# Designing a minibinder against a TetR family regulator

The surface this binder covers is a stretch of helices and connecting loops, with aromatic and aliphatic side chains flanked by histidines and charged residues. It belongs to a TetR family transcriptional regulator from the Terrabacteria group. The binder has 66 residues and three helices.

Target sequence: MSNLTLNQVVRESITEALLRLMRNKEFGKIKIKEITDLAGVGRVSFYRNFGSKKEVVIQQLNEITKKWCCIHHDQLHGFKDYLPLLEELKPILVVLKMSNSTNLLYDYLYKSLLPKMDNPRKGYVLEMYAGMFFGIMNHWMRNGFKENQEELRDYLNCFDKYPLEKEIL

Starting binder: NEPNYFRVDMLKMGIAAILRRARRSGGGSPLTPSERETLRELREAAAELPPEVRRFVLRQAERNAR

Computed backbone of the complex, before any changes:
């Protein structure tokens, strides 16, 4: 048996159930009862662990990111070093696309580290990074995940060498 | 409950990028006013993290800037 607590098992069951439902149903139409029935838990157990079904998805995105970044922290020097994280995220990105809920990716990437970044100047760098990652991931999803890691890296290398203003103008 | 770890790593990357630029200029190259303000903002955001996460982020940003 793994080192998971009973609560962690319940959370994983709920997450697995929701992601399975998202493969066949629009996110907005999935009811909490469907999730809890499939997971084999009660509604009380659901709400003890999550405030909403949206939170289930957001926390899963964060769990994958936390684990990957923790394992690879010594290798993460610049923006392009994060491209392999996209492969770790791909399974959940697929179901977000299938359930018409790619807005949840946007919500996660732009979710504040803390509740408020009140000074607009304070937020620009982090918001621009979030925008870059969302743009890449969203386009990749819209393209049906056709590009491999080398191809994605090649597109980003153009960004480094040829500033967007040259490419657009 | 937990920090947004995507945002934590973006904080690390932003701090490292500014420090790396200053070091490439050699011997005590000053930060521009915009870089100083941006670095201050990123460090203020980092200061709100749990202490263990904050220390890790700042240590890793320093290492990555070398």
């Amino acid at each position: 048996m793994s080192n998971l607590t009973l609560n962690q098992v319940v959370r994983e069951s709920i997450t697995e159930a929701l992601l399975r439902l998202m493969r066949n149903k629009e996110f907005g139409k999935i009811k909490i009862k469907e999730i809890t029935d499939l997971a084999g838990v009660g509604r009380v157990s659901f709400y003890r662990n999550f405030g909403s079904k949206k939170e289930v998805v957001i926390q899963q995105l964060n769990e994958i990111t936390k684990k990957w970044c923790c394992i690879h922290h010594d290798q993460l020097h610049g923006f392009k070093d994060y491209l392999p994280l996209l492969e770790e995220l791909k399974p959940i990105l697929v179901v977000l696309k299938m359930s018409n809920s790619t807005n949840l990716l946007y919500d996660y990437l732009y979710k504040s580290l803390l509740p408020k970044m009140d000074n607009p100047r304070k937020g620009y760098v982090l918001e621009m990074y979030a925008g870059m990652f969302f743009g890449i991931m969203n386009h990749w999803m819209r393209n049906g995940f056709k590009e491999n890691q080398e191809e994605l890296r090649d597109y980003l290398n153009c960004f480094d060498k040829y500033p967007l203003e040259k490419e657009i103008l | 409950n937990e920090p947004n770890y995507f945002r934590v790593d973006m904080l690390k990357m932003g701090i490292a990028a500014i420090l790396r630029r200053a070091r490439r200029s050699g011997g005590g190259s000053p930060l521009t006013p915009s870089e100083r303000e941006t670095l201050r903002e990123l460090r203020e955001a980092a200061a709100e993290l749990p202490p263990e996460v904050r220390r890790f982020v700042l240590r890793q940003a320093e290492r990555n800037a070398r």

Every structure and binding verdict here comes from computation, not experiment. Each step mutates the binder and compares it with the reference, the best design so far, which changes only when a variant beats it.

## Helices 1 and 3

Step 1. What happens with Y5W in helix 1 and Q60E in helix 3?

Result: The pair is expected to hurt. In the reference, binder Y5 rests against target K66, while binder Q60 only grazes target H73 and D74. The variant cannot be placed reliably, and neither mutation can be blamed separately.

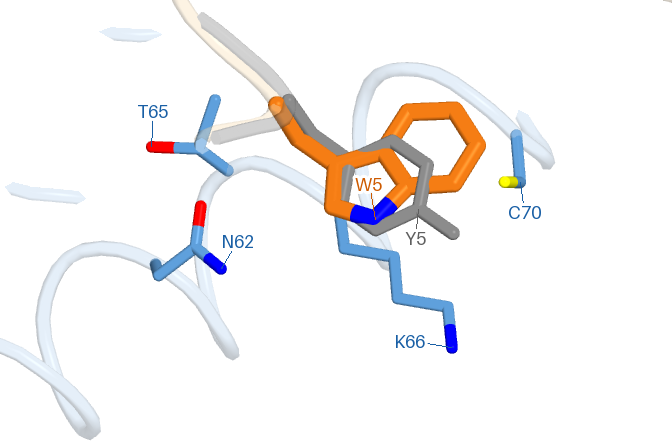
Y5W near target N62, T65, K66 and C70, with the old side chain gray, the new one orange and target residues blue. These views use one predicted model apiece and draw its polar contacts as dashes; the discussion ignores those that don't recur across predictions.

Step 2. How does Q60E fare alone?

Result: Predicted affinity decreases sharply. No dependable pose emerges. A new negative charge near target D74 could be unwelcome in this setting, but the glutamine's faint contacts hardly explain so large a drop.

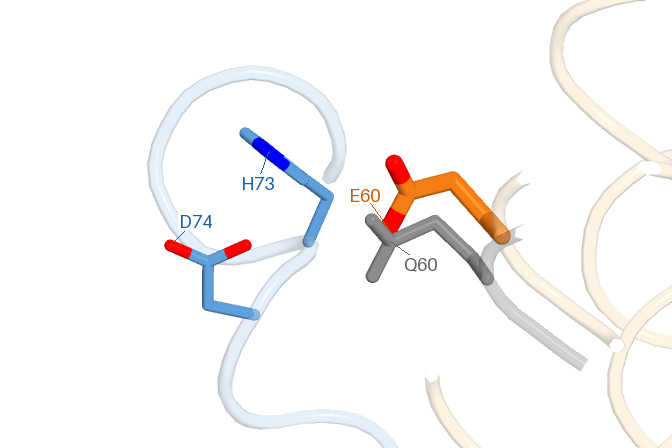
Q60E beside target H73 and D74.

Step 3. What about F6Y with R7E, neighbors in helix 1?

Result: This is a far poorer predicted binder, with an uncertain pose. Binder F6 normally nestles among target Y108, L109, A130 and F133, and binder R7 forms a salt bridge with target E127. Burying a hydroxyl or reversing that charge could each be costly.

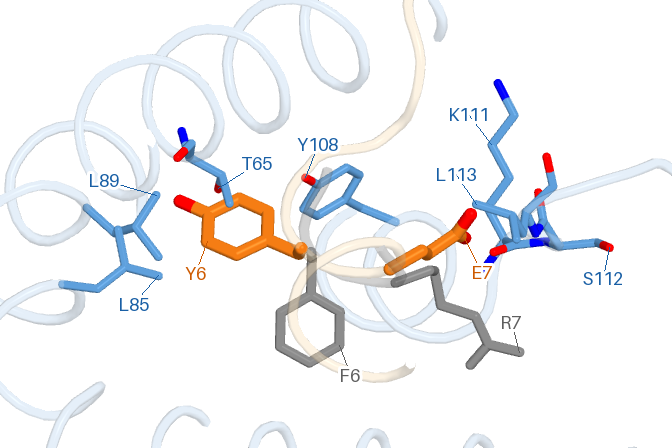
F6Y and R7E overlaid on the reference pose, near target L85, Y108, S112 and L113.

Step 4. What does F56L do in helix 3?

Result: It is predicted to be very damaging. The binder's phenylalanine lies against target H73, and with leucine no convincing complex forms. A flat ring may offer a surface that the smaller, branched chain cannot.

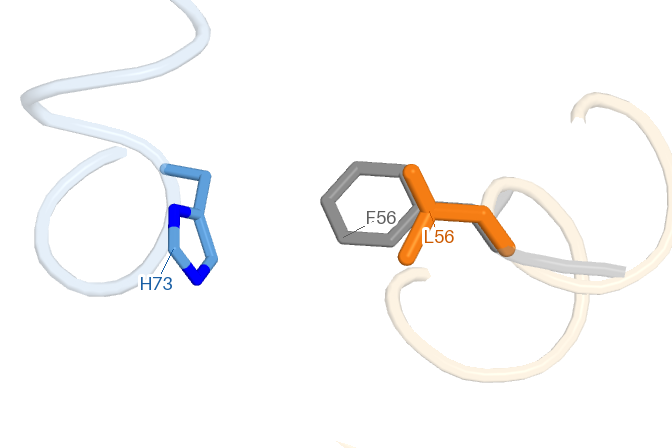
F56L overlaid on the reference pose, beside target H73.

Step 5. How does D9L in helix 1 compare?

Result: Predicted affinity increases, and D9L enters the reference. The aspartate touched target C69 and hydrogen-bonded to target Y82. Leucine gives up the bond but keeps both neighbors and adds target T65 and W68. This largely nonpolar site probably suits a hydrocarbon better than a charge that must shed its water.

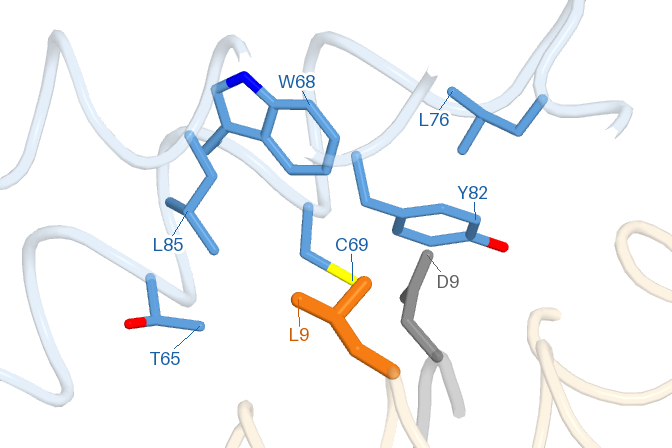
D9L among target T65, W68, C69, Y82 and L85.

Step 6. What follows from Y5V in helix 1?

Result: The variant is far inferior by the score. Binder Y5 now spreads across target N62, T65, K66 and C69. Valine, which yields no trustworthy pose, is probably too short to cover them and is also a weak helix former.

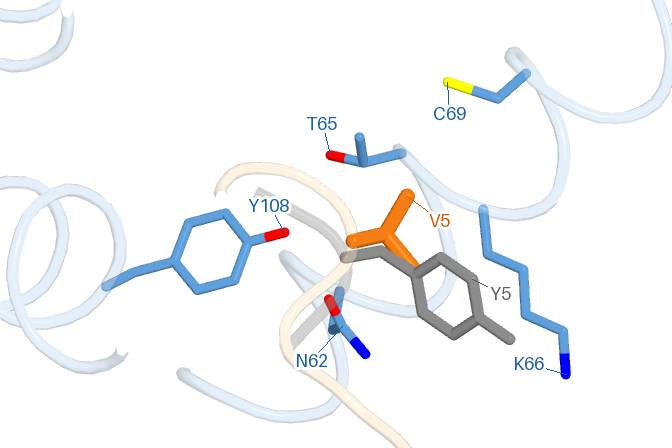
Y5V near target N62, T65, K66 and C69.

Step 7. And R20I, farther along helix 1?

Result: It is predicted to be tolerated, with no clear gain, so the reference stands. The arginine leans on target H77 and hydrogen-bonds to its backbone, whereas isoleucine only brushes it. That bond appears dispensable here.

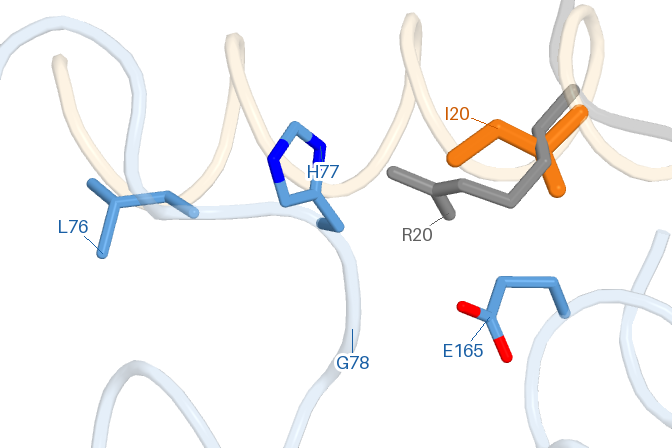
R20I near target L76, H77 and G78.

Step 8. What happens when Y5W accompanies K12R in helix 1?

Result: This is a better predicted binder, and both mutations are kept. Tryptophan retains the tyrosine's contacts and extends to target C70. Binder position 12 leaves target Y82, and its arginine meets target H73 and hydrogen-bonds to the backbone of target C69 and H72. A broader ring and a richer hydrogen-bond donor are both plausible contributors, but their shares are unknown.

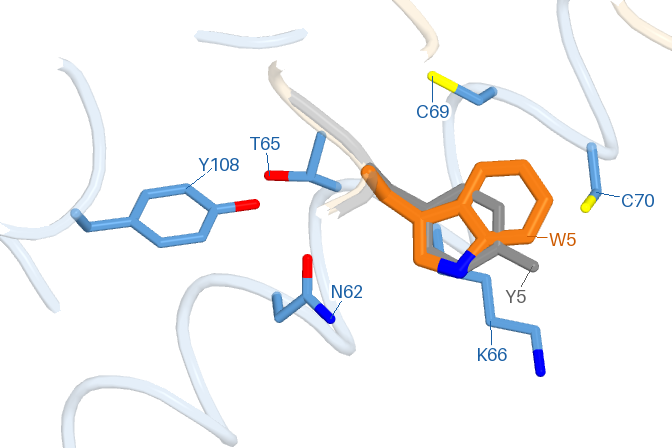
Y5W among target N62, T65, K66, C69 and C70.

Step 9. How does Q60K in helix 3 fare?

Result: Predicted affinity decreases. In this reference, binder Q60 touches and hydrogen-bonds to target H73, while lysine finds no lasting partner. Lysine cannot accept a hydrogen bond, which may be what the histidine calls for.

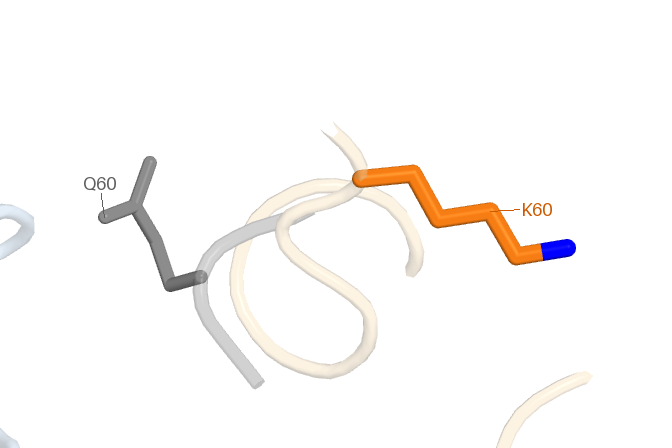
Q60K with the old binder overlaid on the new pose and no target residue close enough to draw.

## The terminal loops and helix 1

Step 10. What does R66N do at the binder's C-terminus?

Result: The score is essentially unchanged, and R66 stays. Both side chains merely skim target H77, so this position seems to contribute little.

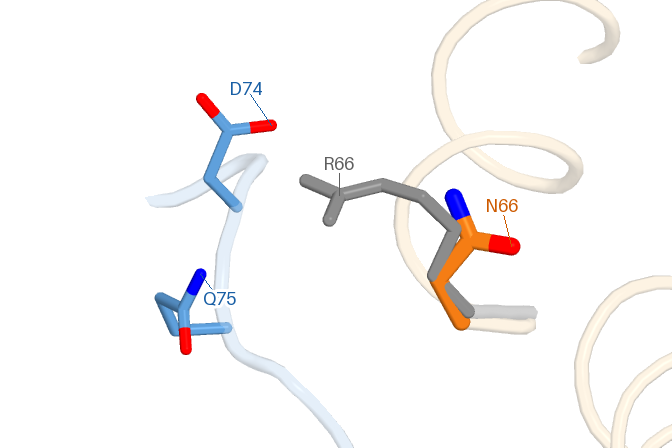
R66N near target D74 and Q75.

Step 11. What about N4Y in the N-terminal loop?

Result: It is expected to hurt greatly. The asparagine touches target Y108 and hydrogen-bonds to its backbone. With tyrosine, the loop shifts toward target I58, Q59 and N62, and binder E2 loses its salt bridge with target K66. The ring may be too bulky for the original arrangement.

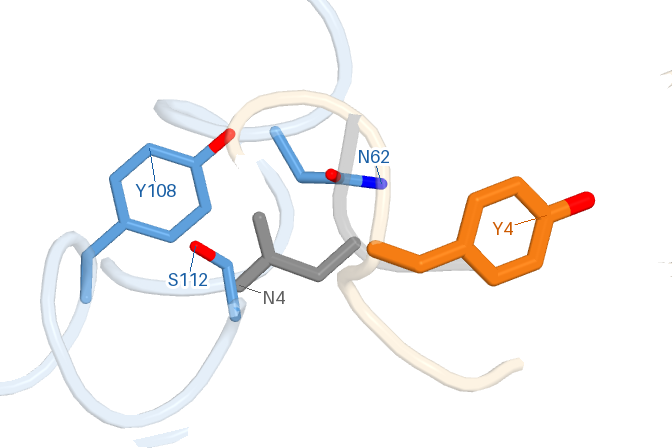
N4Y near target N62, Y108 and S112.

Step 12. How does R7G in helix 1 compare?

Result: It is inferior by the score. Binder R7 by now only grazes target L113, L114 and P115, so losing those contacts explains little. Glycine may instead loosen the helix, consistent with binder L9 slipping off target W68 and F133.

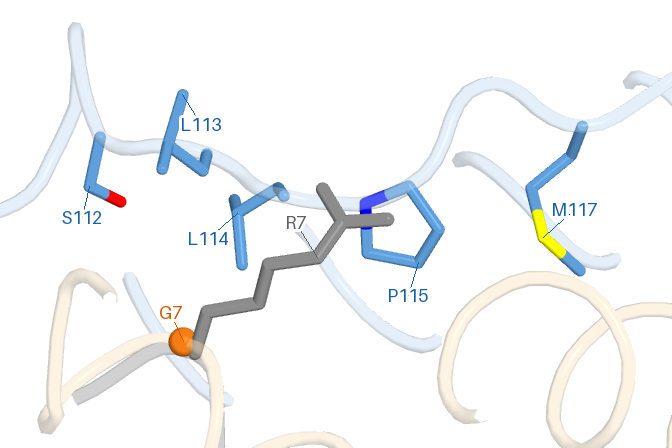
R7G near target L113, L114 and P115.

Step 13. What follows from W5E in helix 1?

Result: Predicted affinity decreases steeply, and no reliable pose remains. Glutamate could in principle pair with target K66, but it cannot reproduce the ring's coverage from target N62 to C70. Together with valine, it suggests a need for a large aromatic surface.

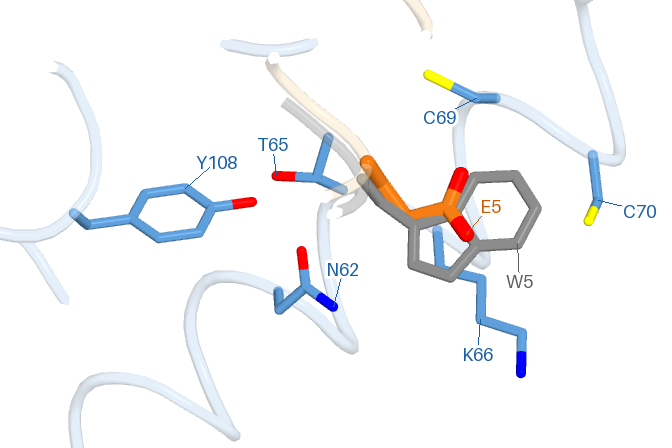
W5E near target N62, K66, C69 and C70.

Step 14. And R20S in helix 1?

Result: Serine makes a poorer predicted binder. It loses the arginine's contact with target H77 and its hydrogen bonds to the backbone of target L76 and H77. Since isoleucine was tolerated in an earlier reference, side-chain bulk may matter more than those bonds.

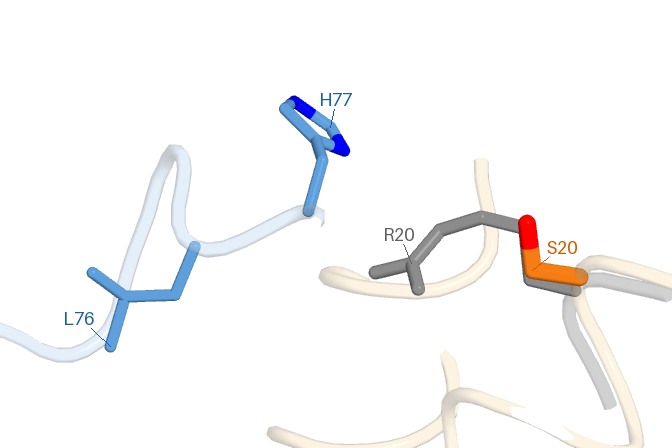
R20S beside target L76 and H77.

Step 15. What happens with N4L in the loop and R7E in helix 1?

Result: The combination is predicted to be very damaging. Both new side chains touch target L113, but binder position 4 abandons target Y108, and binder R12 loses its bonds to target C69 and H72. Losing the asparagine fits step 11, though the charge reversal could also be responsible.

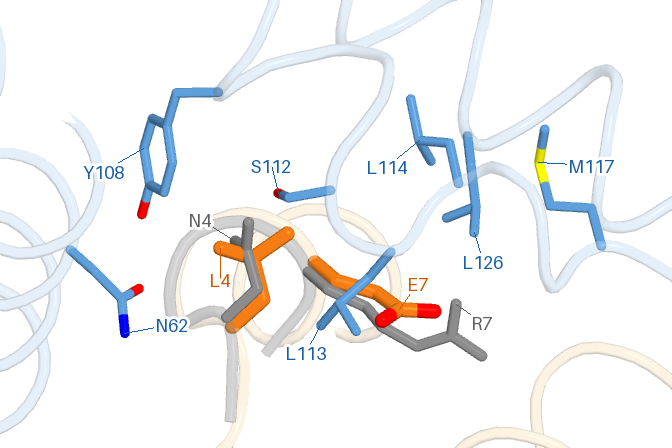
N4L and R7E near target Y108, S112, L113 and L114.

## Across the three helices

Step 16. How do R20I in helix 1 and E41D in helix 2 fare together?

Result: They are far inferior by the score. Isoleucine again only brushes target H77. Binder E41 reaches target N119, R121 and K122, while the shorter aspartate keeps only N119. Lost reach toward the basic residues is a plausible cause, but R20I has not been tested alone in this reference.

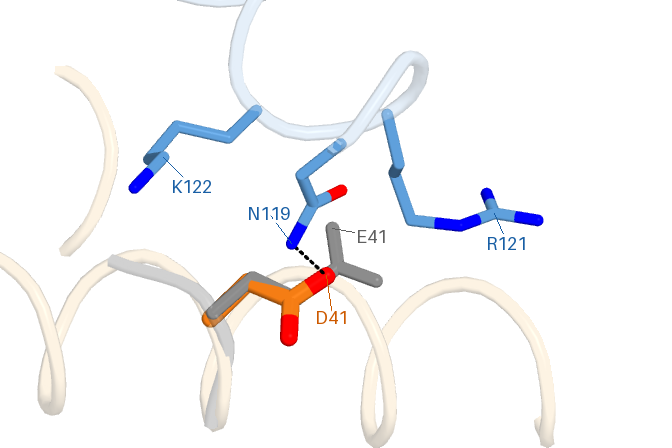
E41D beside target N119, R121 and K122.

Step 17. What about L9R in helix 1 with N64Q in helix 3?

Result: Predicted affinity decreases dramatically, leaving the pose unresolved. Arginine would put a charge among target W68, C69, Y82 and F133. Glutamine lengthens a residue that hydrogen-bonds to the backbone of target H73, Q75 and L76. Step 5 casts suspicion on the charge, without clearing N64Q.

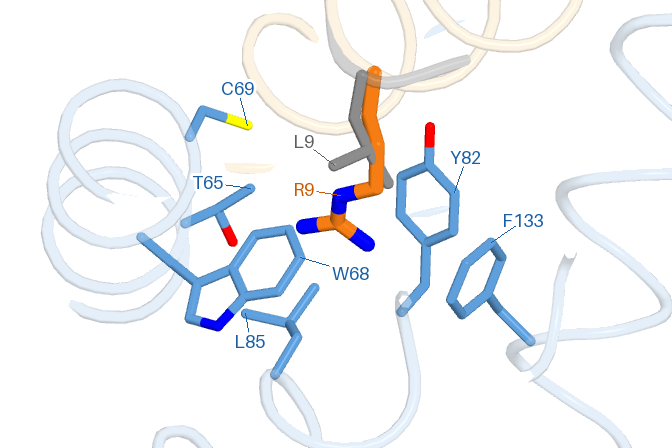
L9R overlaid on the reference pose, among target W68, C69, Y82 and F133.

Step 18. What does E37T do in helix 2?

Result: It is predicted to be tolerated but offers no advantage, so E37 stays. The glutamate rests against target R121, which threonine scarcely reaches, suggesting that this contact matters little.

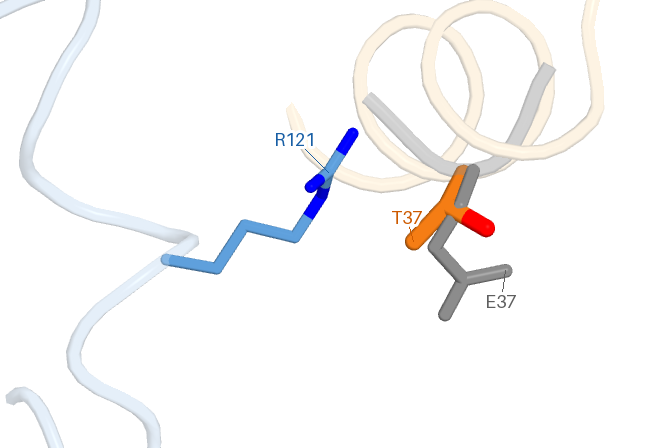
E37T beside target R121.

Step 19. How does Q60E in helix 3 compare on the current reference?

Result: It is predicted to be advantageous and is kept. Glutamate preserves the glutamine's contact and hydrogen bond with target H73. Binder R63 now also touches that histidine, and binder F56 moves from it to target C70.

The same mutation was very damaging in step 2, before D9L, Y5W and K12R. Position 60 has since engaged H73, where a carboxylate may be a stronger acceptor, although the contacts do not fully explain the reversal.

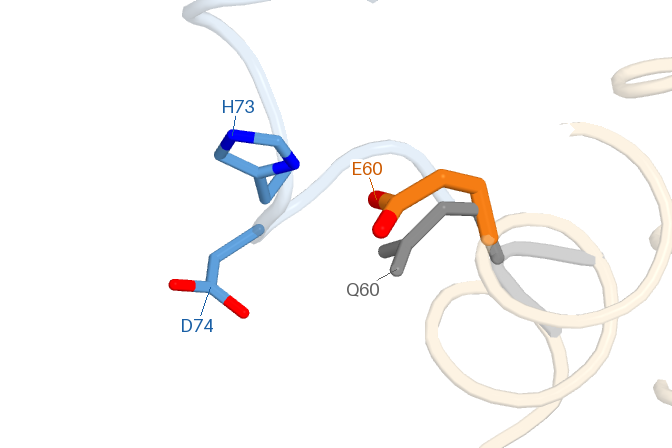
Q60E beside target H73 and D74.

## The whole interface

The best design carries Y5W, D9L, K12R and Q60E. It is a far better predicted binder than the start, and its interface is modelled with confidence.

Final binder: NEPNWFRVLMLRMGIAAILRRARRSGGGSPLTPSERETLRELREAAAELPPEVRRFVLREAERNAR

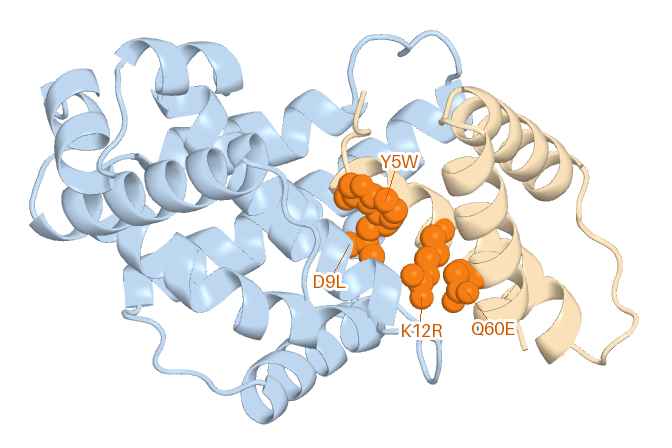
The final complex, with the target pale blue, the binder pale orange and side chains that differ from the start as orange spheres.

The predictions favor a hydrophobic face on binder helix 1: a large aromatic at position 5 across target N62 to C70, and leucine at 9 against target W68, C69, Y82 and F133. Binder F6, M10 and M13 extend this face, though none was tested alone.

Around target C70 and H73, they favor phenylalanine at binder position 56 and a hydrogen-bond acceptor at 60, with glutamate preferred only once the helix 1 mutations are present. Arginine at 12, adopted together with W5, supplies bonds to the target backbone. Binder N4 beside target Y108 and E41 near target N119 look worth keeping, while positions 37 and 66 appear more permissive.

The predictions argue against small or acidic residues at binder position 5, charge at 9, tyrosine at 4, glycine at 7, serine at 20 and lysine at 60.